The DUF1722 domain-containing protein from Allobacillus poses a mixed chemical problem. One end of the site is rich in positive charge, the middle is a greasy groove lined with histidine and tyrosine, and the far end is a loop carrying an exposed phenylalanine. A small binder has to satisfy all three at once. The structures and the binding outcomes described here are both computed by prediction models; none is measured.

Target sequence: MRQENIITDEKLVLQAAQAIWAMNKYLVLACNQQDYQKVRTYLKANDRDLTAAYRILRNIETTYGQVPTEELPQLSNALYHMAGYFKKLVSSEERQKMSNSIQTNFSQALTLLEENTQKYQVHYLLHSRFWPQDREKPFNLVPVALKHHNVTYEANELLWYGDYLTFNN

Starting binder, 64 residues: DEEEEQEDKDAQEFFSALHNAKEAYKAGGTEEELQEIIAEAKEKSDNKEMMNLLKVMVEKPFNQ

The two are predicted to dock like this:
Amino acid sequence: MRQENIITDEKLVLQAAQAIWAMNKYLVLACNQQDYQKVRTYLKANDRDLTAAYRILRNIETTYGQVPTEELPQLSNALYHMAGYFKKLVSSEERQKMSNSIQTNFSQALTLLEENTQKYQVHYLLHSRFWPQDREKPFNLVPVALKHHNVTYEANELLWYGDYLTFNN
Amino acid sequence: DEEEEQEDKDAQEFFSALHNAKEAYKAGGTEEELQEIIAEAKEKSDNKEMMNLLKVMVEKPFNQ
């Protein structure tokens, strides 16, 4: 029973968008720090603009979705951010090794980050589209609740988000 | 940025709770047990709204 779930409740659409953003934020940060900050702003409760957030996410995927991770133009921004996350989880020695790798060898830094993500079971990062194996699905937001804001979406944009957010996986 | 750190923590609480709920479901857990996992994670998260998605998701397998 692998039917794609269409979320029709406006509150659930927004909640799914926040989860989808969490899965994509480090890829966006590795590509464009200004876009990263704009999406954060567009998803805040008081000034939400899912259409603007969606356009940024699609542009990032169109421009960088097939670019090898080590070639992303602002990769160091994402690496330092994730290394900061791990400082609360790893030893001082592991933290220093990670920091040094970011300055000298992106491939080593990526390997260390992947190893630490698995070691400490950081599920937030395990499912991030920062990792190339997790970029198979496009960025989409569920548009049905957004029709209250007079926004038009193509039909294929309704269906994407489901695999990471369903219990059937 | 303190707000950004909290956003990262909230995301970790969400995905950790999702993982734990899926594992409990595979082990034969009841909807009540899964909802308790999510309620505990929701107490730790500043983004209660995001956590409400999980509450709805765990209902689906039991309301077939």

The binder is a bundle of three helices. In the starting model, helix 1 does most of the work: D1, E4, E7 and D8 face the target's K25 and R40, Q12 and F15 meet its H123 and Y124, and L18, A21, K22 and Y25 lie along its F167. Helix 3 adds M50 and L53 against the target's Q15, A16, Q18 and A19, with M57, V58 and P61 near its L165 and F167. Each round makes its substitutions together on the current lead, which at first is this starting design, and the lead changes only when a variant is predicted to bind better.

Do A21->W, E49->N and M57->A together bring about stronger binding than that of the current lead?
Result: No, binding is predicted to weaken, so the lead stays. A21 on helix 1 rests on the target's F167, and W21 loses that contact. On helix 3, N49 stays near Q15 but gives up a salt bridge with R48, while A57 no longer reaches L165. The binder also shifts in the model. Tryptophan is probably too bulky for the place alanine fills.

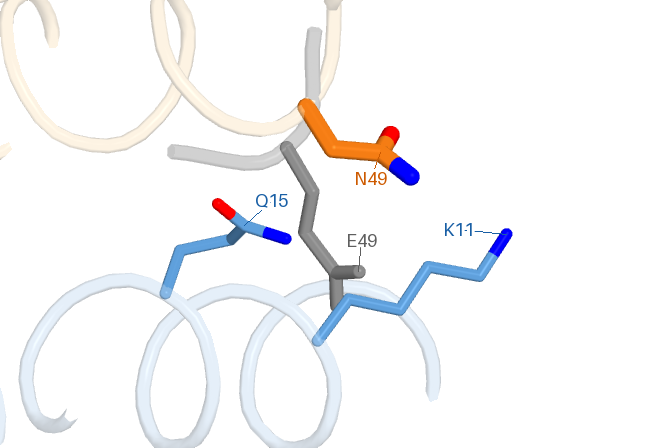
E49->N beside the target's K11 and Q15, with the old side chain gray, the new one orange, the target's residues blue, and the old binder laid onto the new pose. Throughout, dashed lines are the polar contacts of just the one model drawn; some don't hold up in repeat predictions, and the text doesn't count them.

Imagine a version of this binder that differs from the current lead only by D1->Q, F15->K and Y25->W. How would its affinity for the target compare?
Result: Far lower predicted affinity; the lead is unchanged. D1 pairs with the target's R40, F15 fills the space between A22, M23, H123 and Y124, and Y25 lies on F167. The model finds no reliable placement for the variant, so its new contacts can't be read. A likely factor is K15, which brings a charge to a mostly nonpolar spot.

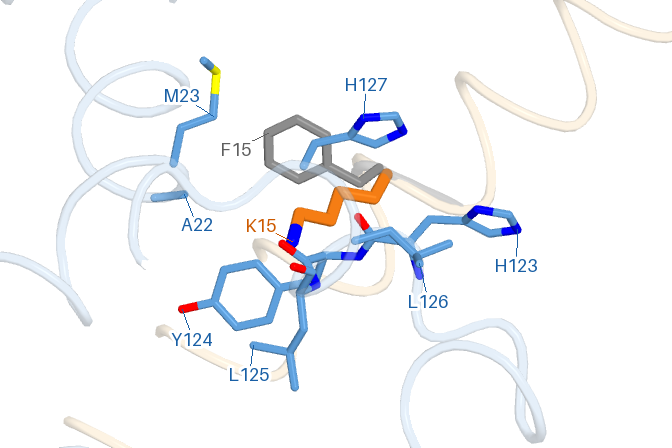
F15->K among the target's A22, M23, H123 and Y124, with the variant laid onto the earlier design's pose.

Are A11->M, S16->T and A21->M, all on helix 1, likely to strengthen binding?
Result: Yes, the prediction is better binding, and all three are carried forward. A11 touches only the target's Y124, while M11 reaches A22 as well. T16 settles against H123, which S16 only grazes, and M21 stays on F167. E4 now forms salt bridges with K25 and R40, though L18 loses F167. The longer nonpolar side chain at 11 plausibly helps by covering more greasy surface.

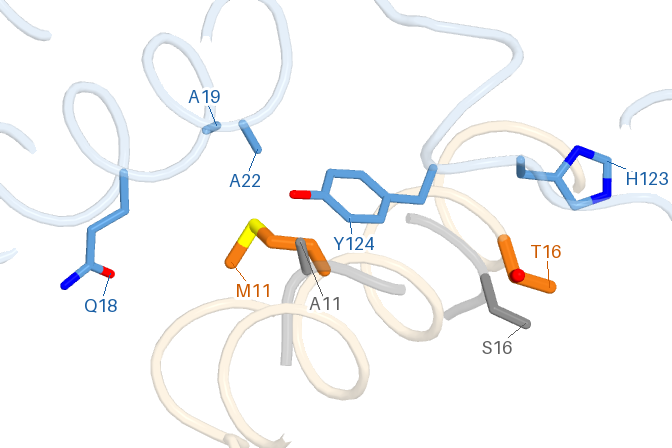
A11->M and S16->T beside the target's A22, H123 and Y124.

Do Y25->S, L53->A and M57->L bring about stronger binding than that of the current lead?
Result: No, predicted binding falls a long way, and the lead stands. S25 loses the target's F167. A53 keeps Q15 but not A16, and L57 finds only a slight touch at G162. The pose shifts, and hydrogen bonds from D8 to Y124 and from Q12 to H123's backbone disappear. Serine and alanine are probably too small to replace the nonpolar surface lost.

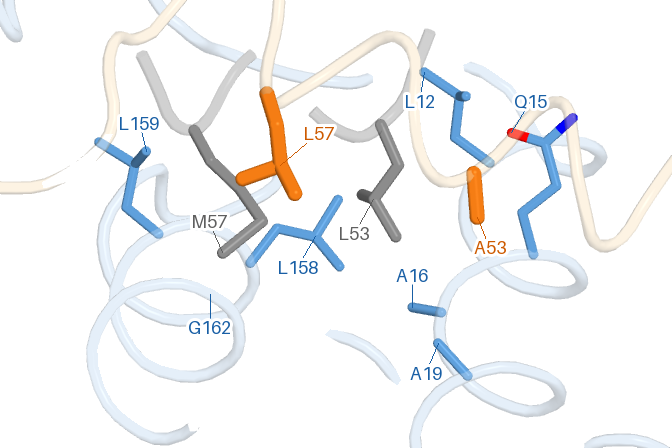
L53->A and M57->L near the target's Q15, A16 and G162.

Imagine a version that differs from the current lead only by T16->L, L53->I and M57->V. How would its affinity compare?
Result: Far lower, according to the prediction, so nothing is carried forward. Yet the local contacts look healthy: L16 still meets the target's H123, I53 adds L12 to Q15 and A16, and V57 gains L165 and F167. The binder shifts and V56 loses L12, but these contacts don't explain so large a drop.

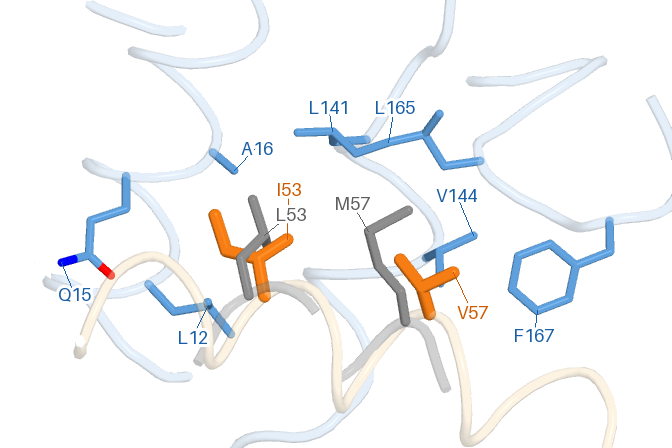
L53->I and M57->V around the target's L12, Q15, A16, L165 and F167.

Are D1->K, E49->L and L53->Y likely to strengthen binding?
Result: No, they are predicted to weaken it severely, and the lead remains. D1's salt bridge with the target's R40 goes, as expected when lysine faces arginine. L49 rests on L14 and Q15 but loses the hydrogen bond its backbone made to Q15. Y53 touches more than L53 did, adding L12 and A19, yet the pose shifts and E4 loses K25. Like charges meeting at position 1 are a plausible part of the problem.

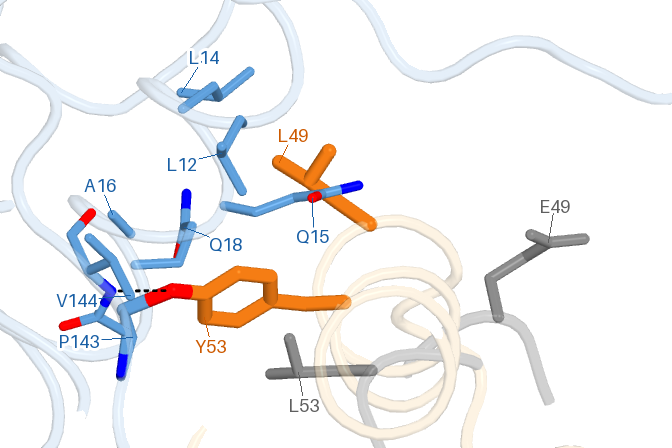
E49->L and L53->Y beside the target's L12, L14, Q15 and A16.

Do K22->S, Y25->W and M50->A bring about stronger binding than that of the current lead?
Result: No, weaker binding is predicted, and the lead is kept. K22 and Y25 both lie on the target's F167. After a shift in pose, S22 instead bonds to the backbone of P138, W25 moves to L165, and M21 leaves F167 too. On helix 3, A50 merely brushes Q15, probably because it is much shorter than methionine.

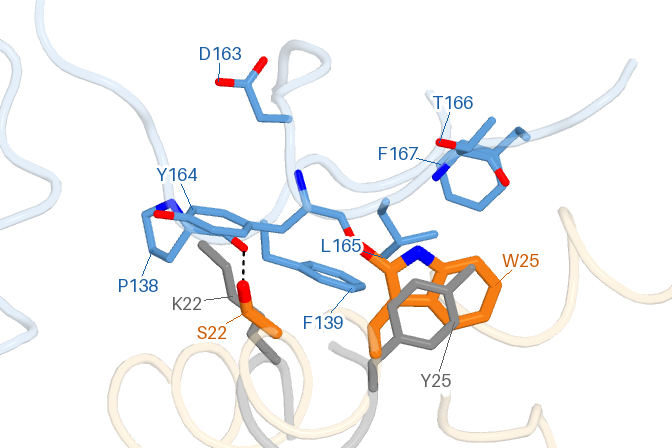
K22->S and Y25->W near the target's P138, L165 and F167.

Imagine a version that differs from the current lead only by D8->P, F15->A and L34->F. How would its affinity compare?
Result: Much lower predicted affinity; the lead holds. D8 pairs with the target's K25 and bonds to Y124, and P8 does neither. A15 keeps H123 and Y124 but loses A22, M23 and H127. F34 makes no lasting contact. The whole binder shifts, and D1 and E7 let go of R40. Proline tends to disrupt a helix, which may contribute here.

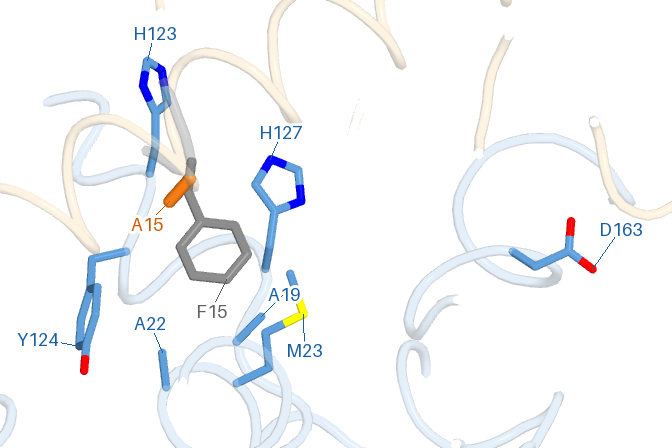
F15->A among the target's A22, M23, H123, Y124 and H127.

Are E4->K, Q12->R and Y25->K likely to strengthen binding?
Result: No, the prediction is far weaker binding, and the lead stays. E4 holds the target's K25 and R40 through salt bridges, and K4 holds nothing. R12 loses Q12's hydrogen bonds to the backbone of H123 and Y124, and K25 of the binder leaves F167. The pose shifts as well. Three added positive charges probably suit this basic surface badly.

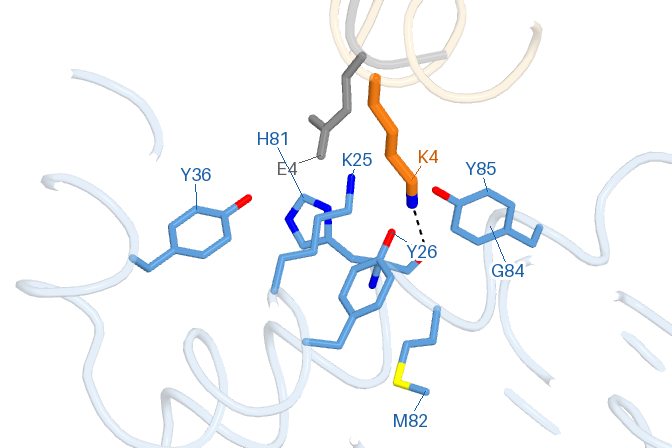
E4->K facing the target's K25, Y36 and H81.

Do D1->Q, Q12->W and P61->I bring about stronger binding than that of the current lead?
Result: No, binding is predicted to weaken, and the lead is unchanged. Q1 is neutral and loses the salt bridge with the target's R40. W12 gains surface on Y85 and V122 beside Y124, but gives up Q12's hydrogen bonds to the target's backbone. I61 loses F167, and the pose shifts. The added aromatic contact apparently doesn't make up for the polar ones lost.

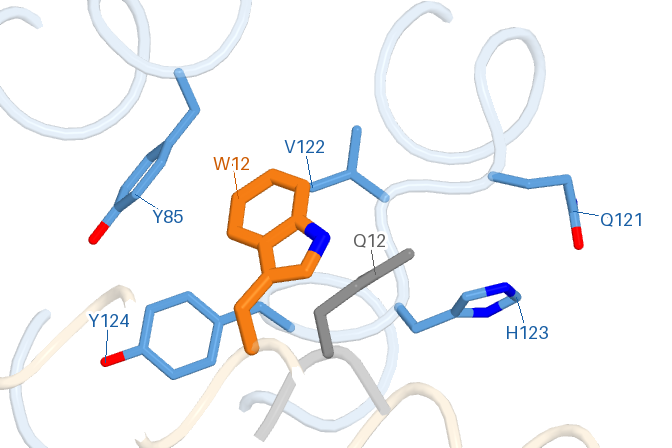
Q12->W beside the target's Y85, V122, H123 and Y124.

Imagine a version that differs from the current lead only by Q12->A, F14->A and M57->D. How would its affinity compare?
Result: Far lower, by prediction, and the lead stands. In the lead, Q12 bonds to the backbone of the target's H123 and Y124, F14 rests on A19, and M57 has no steady contact. The variant has no trustworthy pose, so its contacts are unknown. Alanine can't supply Q12's hydrogen bonds or F14's bulk, a likely part of the loss.

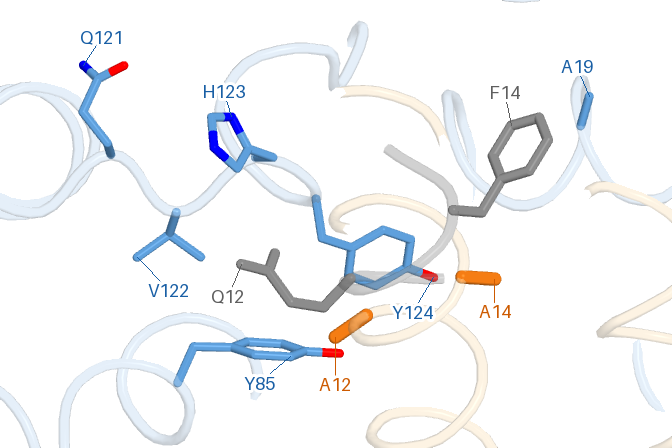
Q12->A and F14->A near the target's A19, H123 and Y124.

Are Q12->E, Y25->L and P61->L likely to strengthen binding?
Result: No, they are probably neutral: predicted binding is about the same, and the lead is kept. E12 still bonds to the backbone of the target's H123 and Y124, and adds Y85. L25 and L61 both lose F167, while E4 loses R40 and D8 loses its bond to Y124. Glutamate is close to glutamine in size and can still hydrogen-bond, which may help offset those losses.

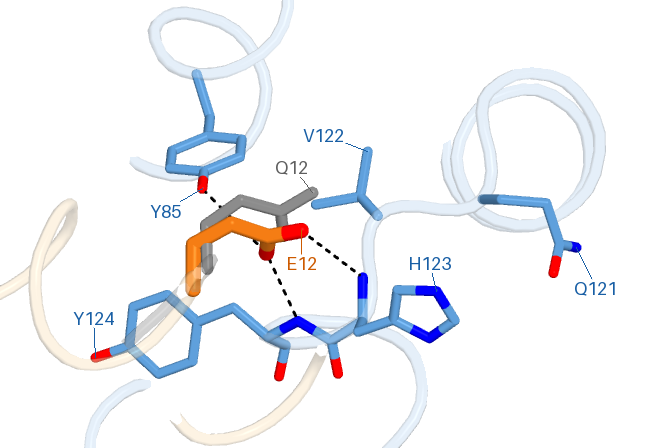
Q12->E beside the target's Y85, V122, H123 and Y124.

Do F15->L, M50->P and K60->I bring about stronger binding than that of the current lead?
Result: No, predicted binding is far weaker, and the lead remains. L15 keeps the target's H123 and Y124 but loses A22, M23 and H127. P50 has only a trace of M50's contact with Q15. I60 gains V144, A145 and H148, but in a shifted pose where D1 loses R40 and E4 loses K25. Leucine is smaller than phenylalanine and not aromatic, so it probably fills the groove less well.

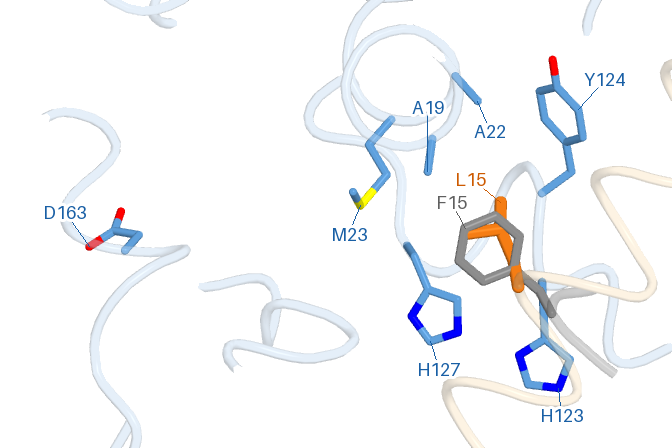
F15->L among the target's A22, M23, H123, Y124 and H127.

Imagine a version that differs from the current lead only by K22->L, M50->S and L53->I. How would its affinity compare?
Result: Much lower, the model predicts, and the lead holds. L22 trades the target's F167 for L141, S50 makes only a faint contact with Q15, and I53 sits loosely by L12, Q15 and A16. The pose shifts, costing D1 and E4 salt bridges, although T16 and H19 gain hydrogen bonds to H123 and H127. Serine is probably too short and polar to stand in for methionine.

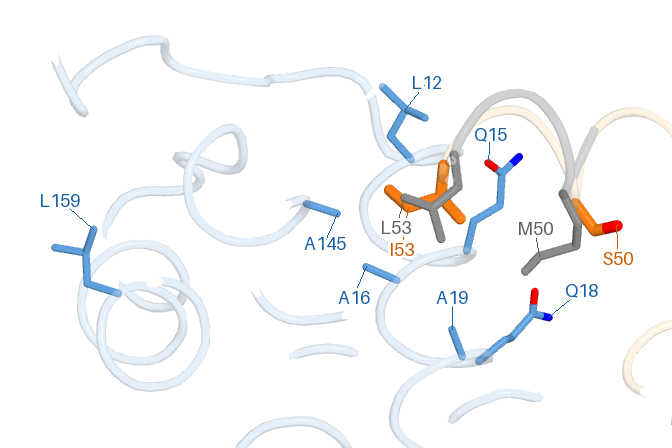
M50->S and L53->I near the target's L12, Q15 and A16.

Are E4->D, M21->V and K22->E likely to strengthen binding?
Result: No, the predicted effect is roughly neutral, so the lead stays. D4 keeps the salt bridge with the target's R40 but loses K25 and Y36. V21 and E22 both leave F167, and in the shifted pose D1 and E7 lose R40. Aspartate preserves the negative charge, which may matter, but the contacts don't explain why so many losses cost so little.

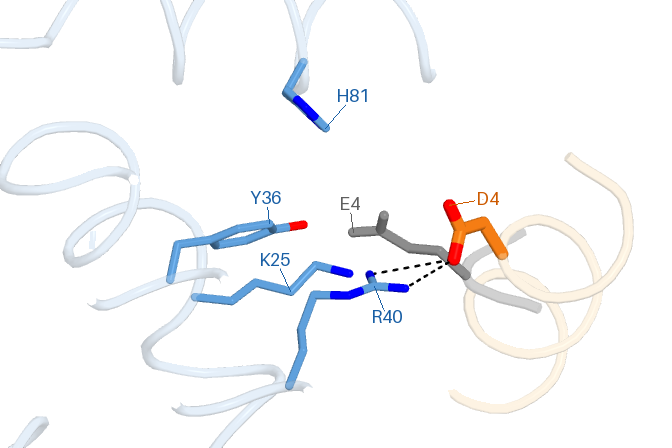
E4->D facing the target's K25, Y36 and R40.

Do E7->Q, L18->A and E49->L bring about stronger binding than that of the current lead?
Result: No, binding is predicted to weaken greatly, and the lead is unchanged. Q7 loses the salt bridge with the target's R40, A18 has only a glancing contact with L165, and L49 lies on K11 instead of bonding to Q15 through its backbone. The pose shifts, and F14 leaves A19. The neutral side chain at 7 can't pair with arginine, a plausible part of the loss.

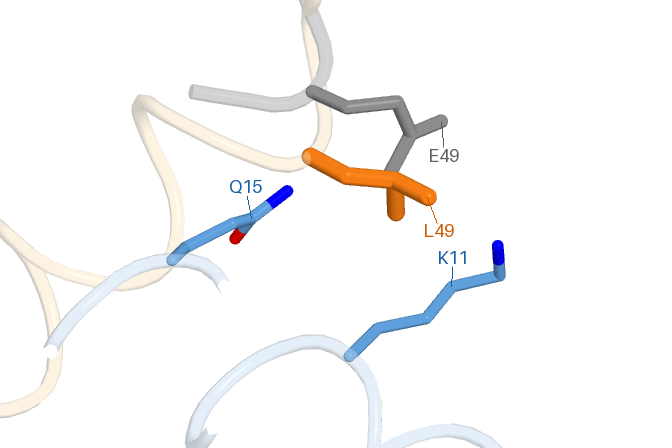
E49->L beside the target's K11 and Q15.

Imagine a version that differs from the current lead only by M11->T, M50->L and P61->F. How would its affinity compare?
Result: Far lower predicted affinity, and the lead stands. T11 still meets the target's A22 and Y124, L50 moves from Q15 to Q18 and A19, and F61 stays on F167. E4, however, loses K25 and R40, and D8 loses its bond to Y124. Threonine offers less nonpolar surface than methionine, but that alone hardly explains the size of the drop.

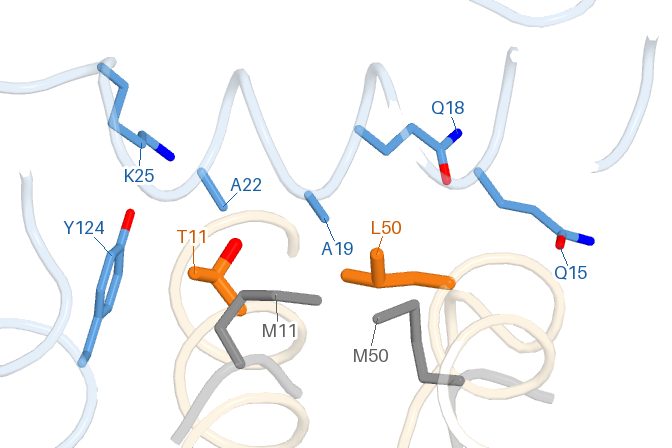
M11->T and M50->L near the target's Q15, Q18, A19, A22 and Y124.

Are E4->A, K22->Y and M50->F likely to strengthen binding?
Result: No, they probably weaken it, and the lead is kept. A4 drops the salt bridges with the target's K25 and R40 and the bond to Y36. Y22 swaps F167 for a light touch at N168, while F50 covers both Q15 and Q18. The pose shifts, and D1 loses R40. Removing the charge at 4 is a likely contributor.

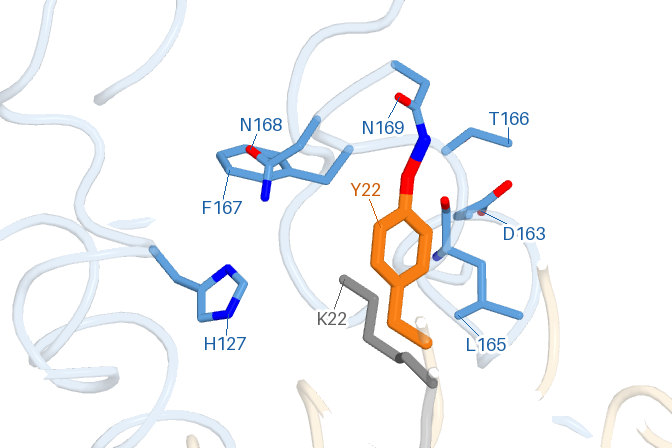
K22->Y near the target's T166, F167 and N168.

Do M21->A, K60->M and P61->A bring about stronger binding than that of the current lead?
Result: Yes, stronger binding is predicted, and all three are carried forward. A21 and A61 both stay on the target's F167, and L18 regains its contact there. M60, near the end of helix 3, now rests on N5, where K60 touched nothing steadily. The smaller side chain at 21 may leave room for L18 beside F167.

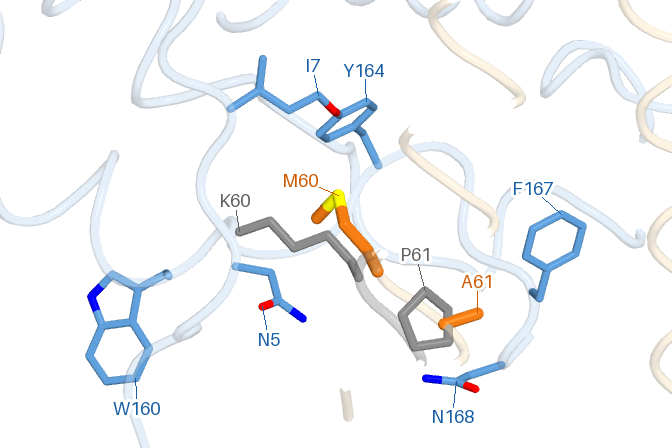
K60->M and P61->A beside the target's N5 and F167.

That last variant is the best design overall, and it is predicted to bind far better than the start. It differs from the start by A11->M, S16->T, K60->M and P61->A; position 21 is back to alanine.

Final binder: DEEEEQEDKDMQEFFTALHNAKEAYKAGGTEEELQEIIAEAKEKSDNKEMMNLLKVMVEMAFNQ

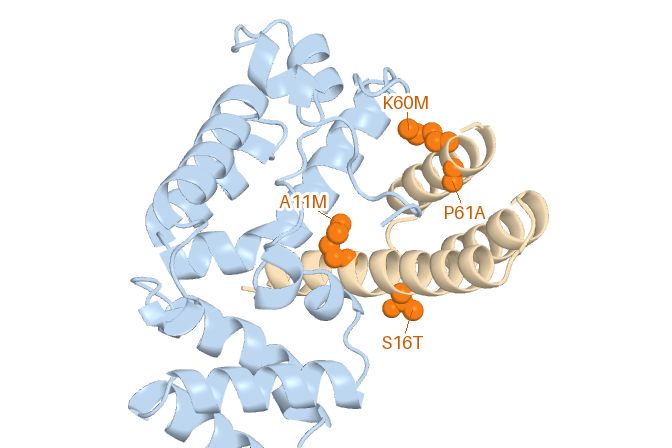
The whole final complex, with the target pale blue, the binder pale orange, and the side chains that differ from the start shown as orange spheres.

What does this target want from a binder? Every round changes three residues at once, so these lessons are what the predictions favor, not proof for any single position.

At the basic end, they favor acids at D1, E4, E7 and D8 facing K25 and R40. Aspartate at 4 is tolerated in its one trial; neutral or positive replacements at 1, 4 and 7 appear only in weaker variants.

In the middle, they favor phenylalanine at 15, since lysine, alanine and leucine all come with large losses. Position 12 wants a side chain that bonds to the backbone of H123 and Y124: glutamine or glutamate, rather than alanine, arginine or tryptophan. Methionine at 11 suits the surface of A22 and Y124.

On helix 3, leucine at 53 and methionine at 50 are the safest choices. No replacement tried at either does well, even when it gains contacts.

Around F167 there is more freedom. Alanine serves at 21 and 61, and leucine at 25 appears in a variant that holds level, while methionine at 60 adds contact with N5.

The things to avoid are added positive charge near K25 and R40, a charged side chain in the groove at 15, proline within the helices, and tryptophan at 21.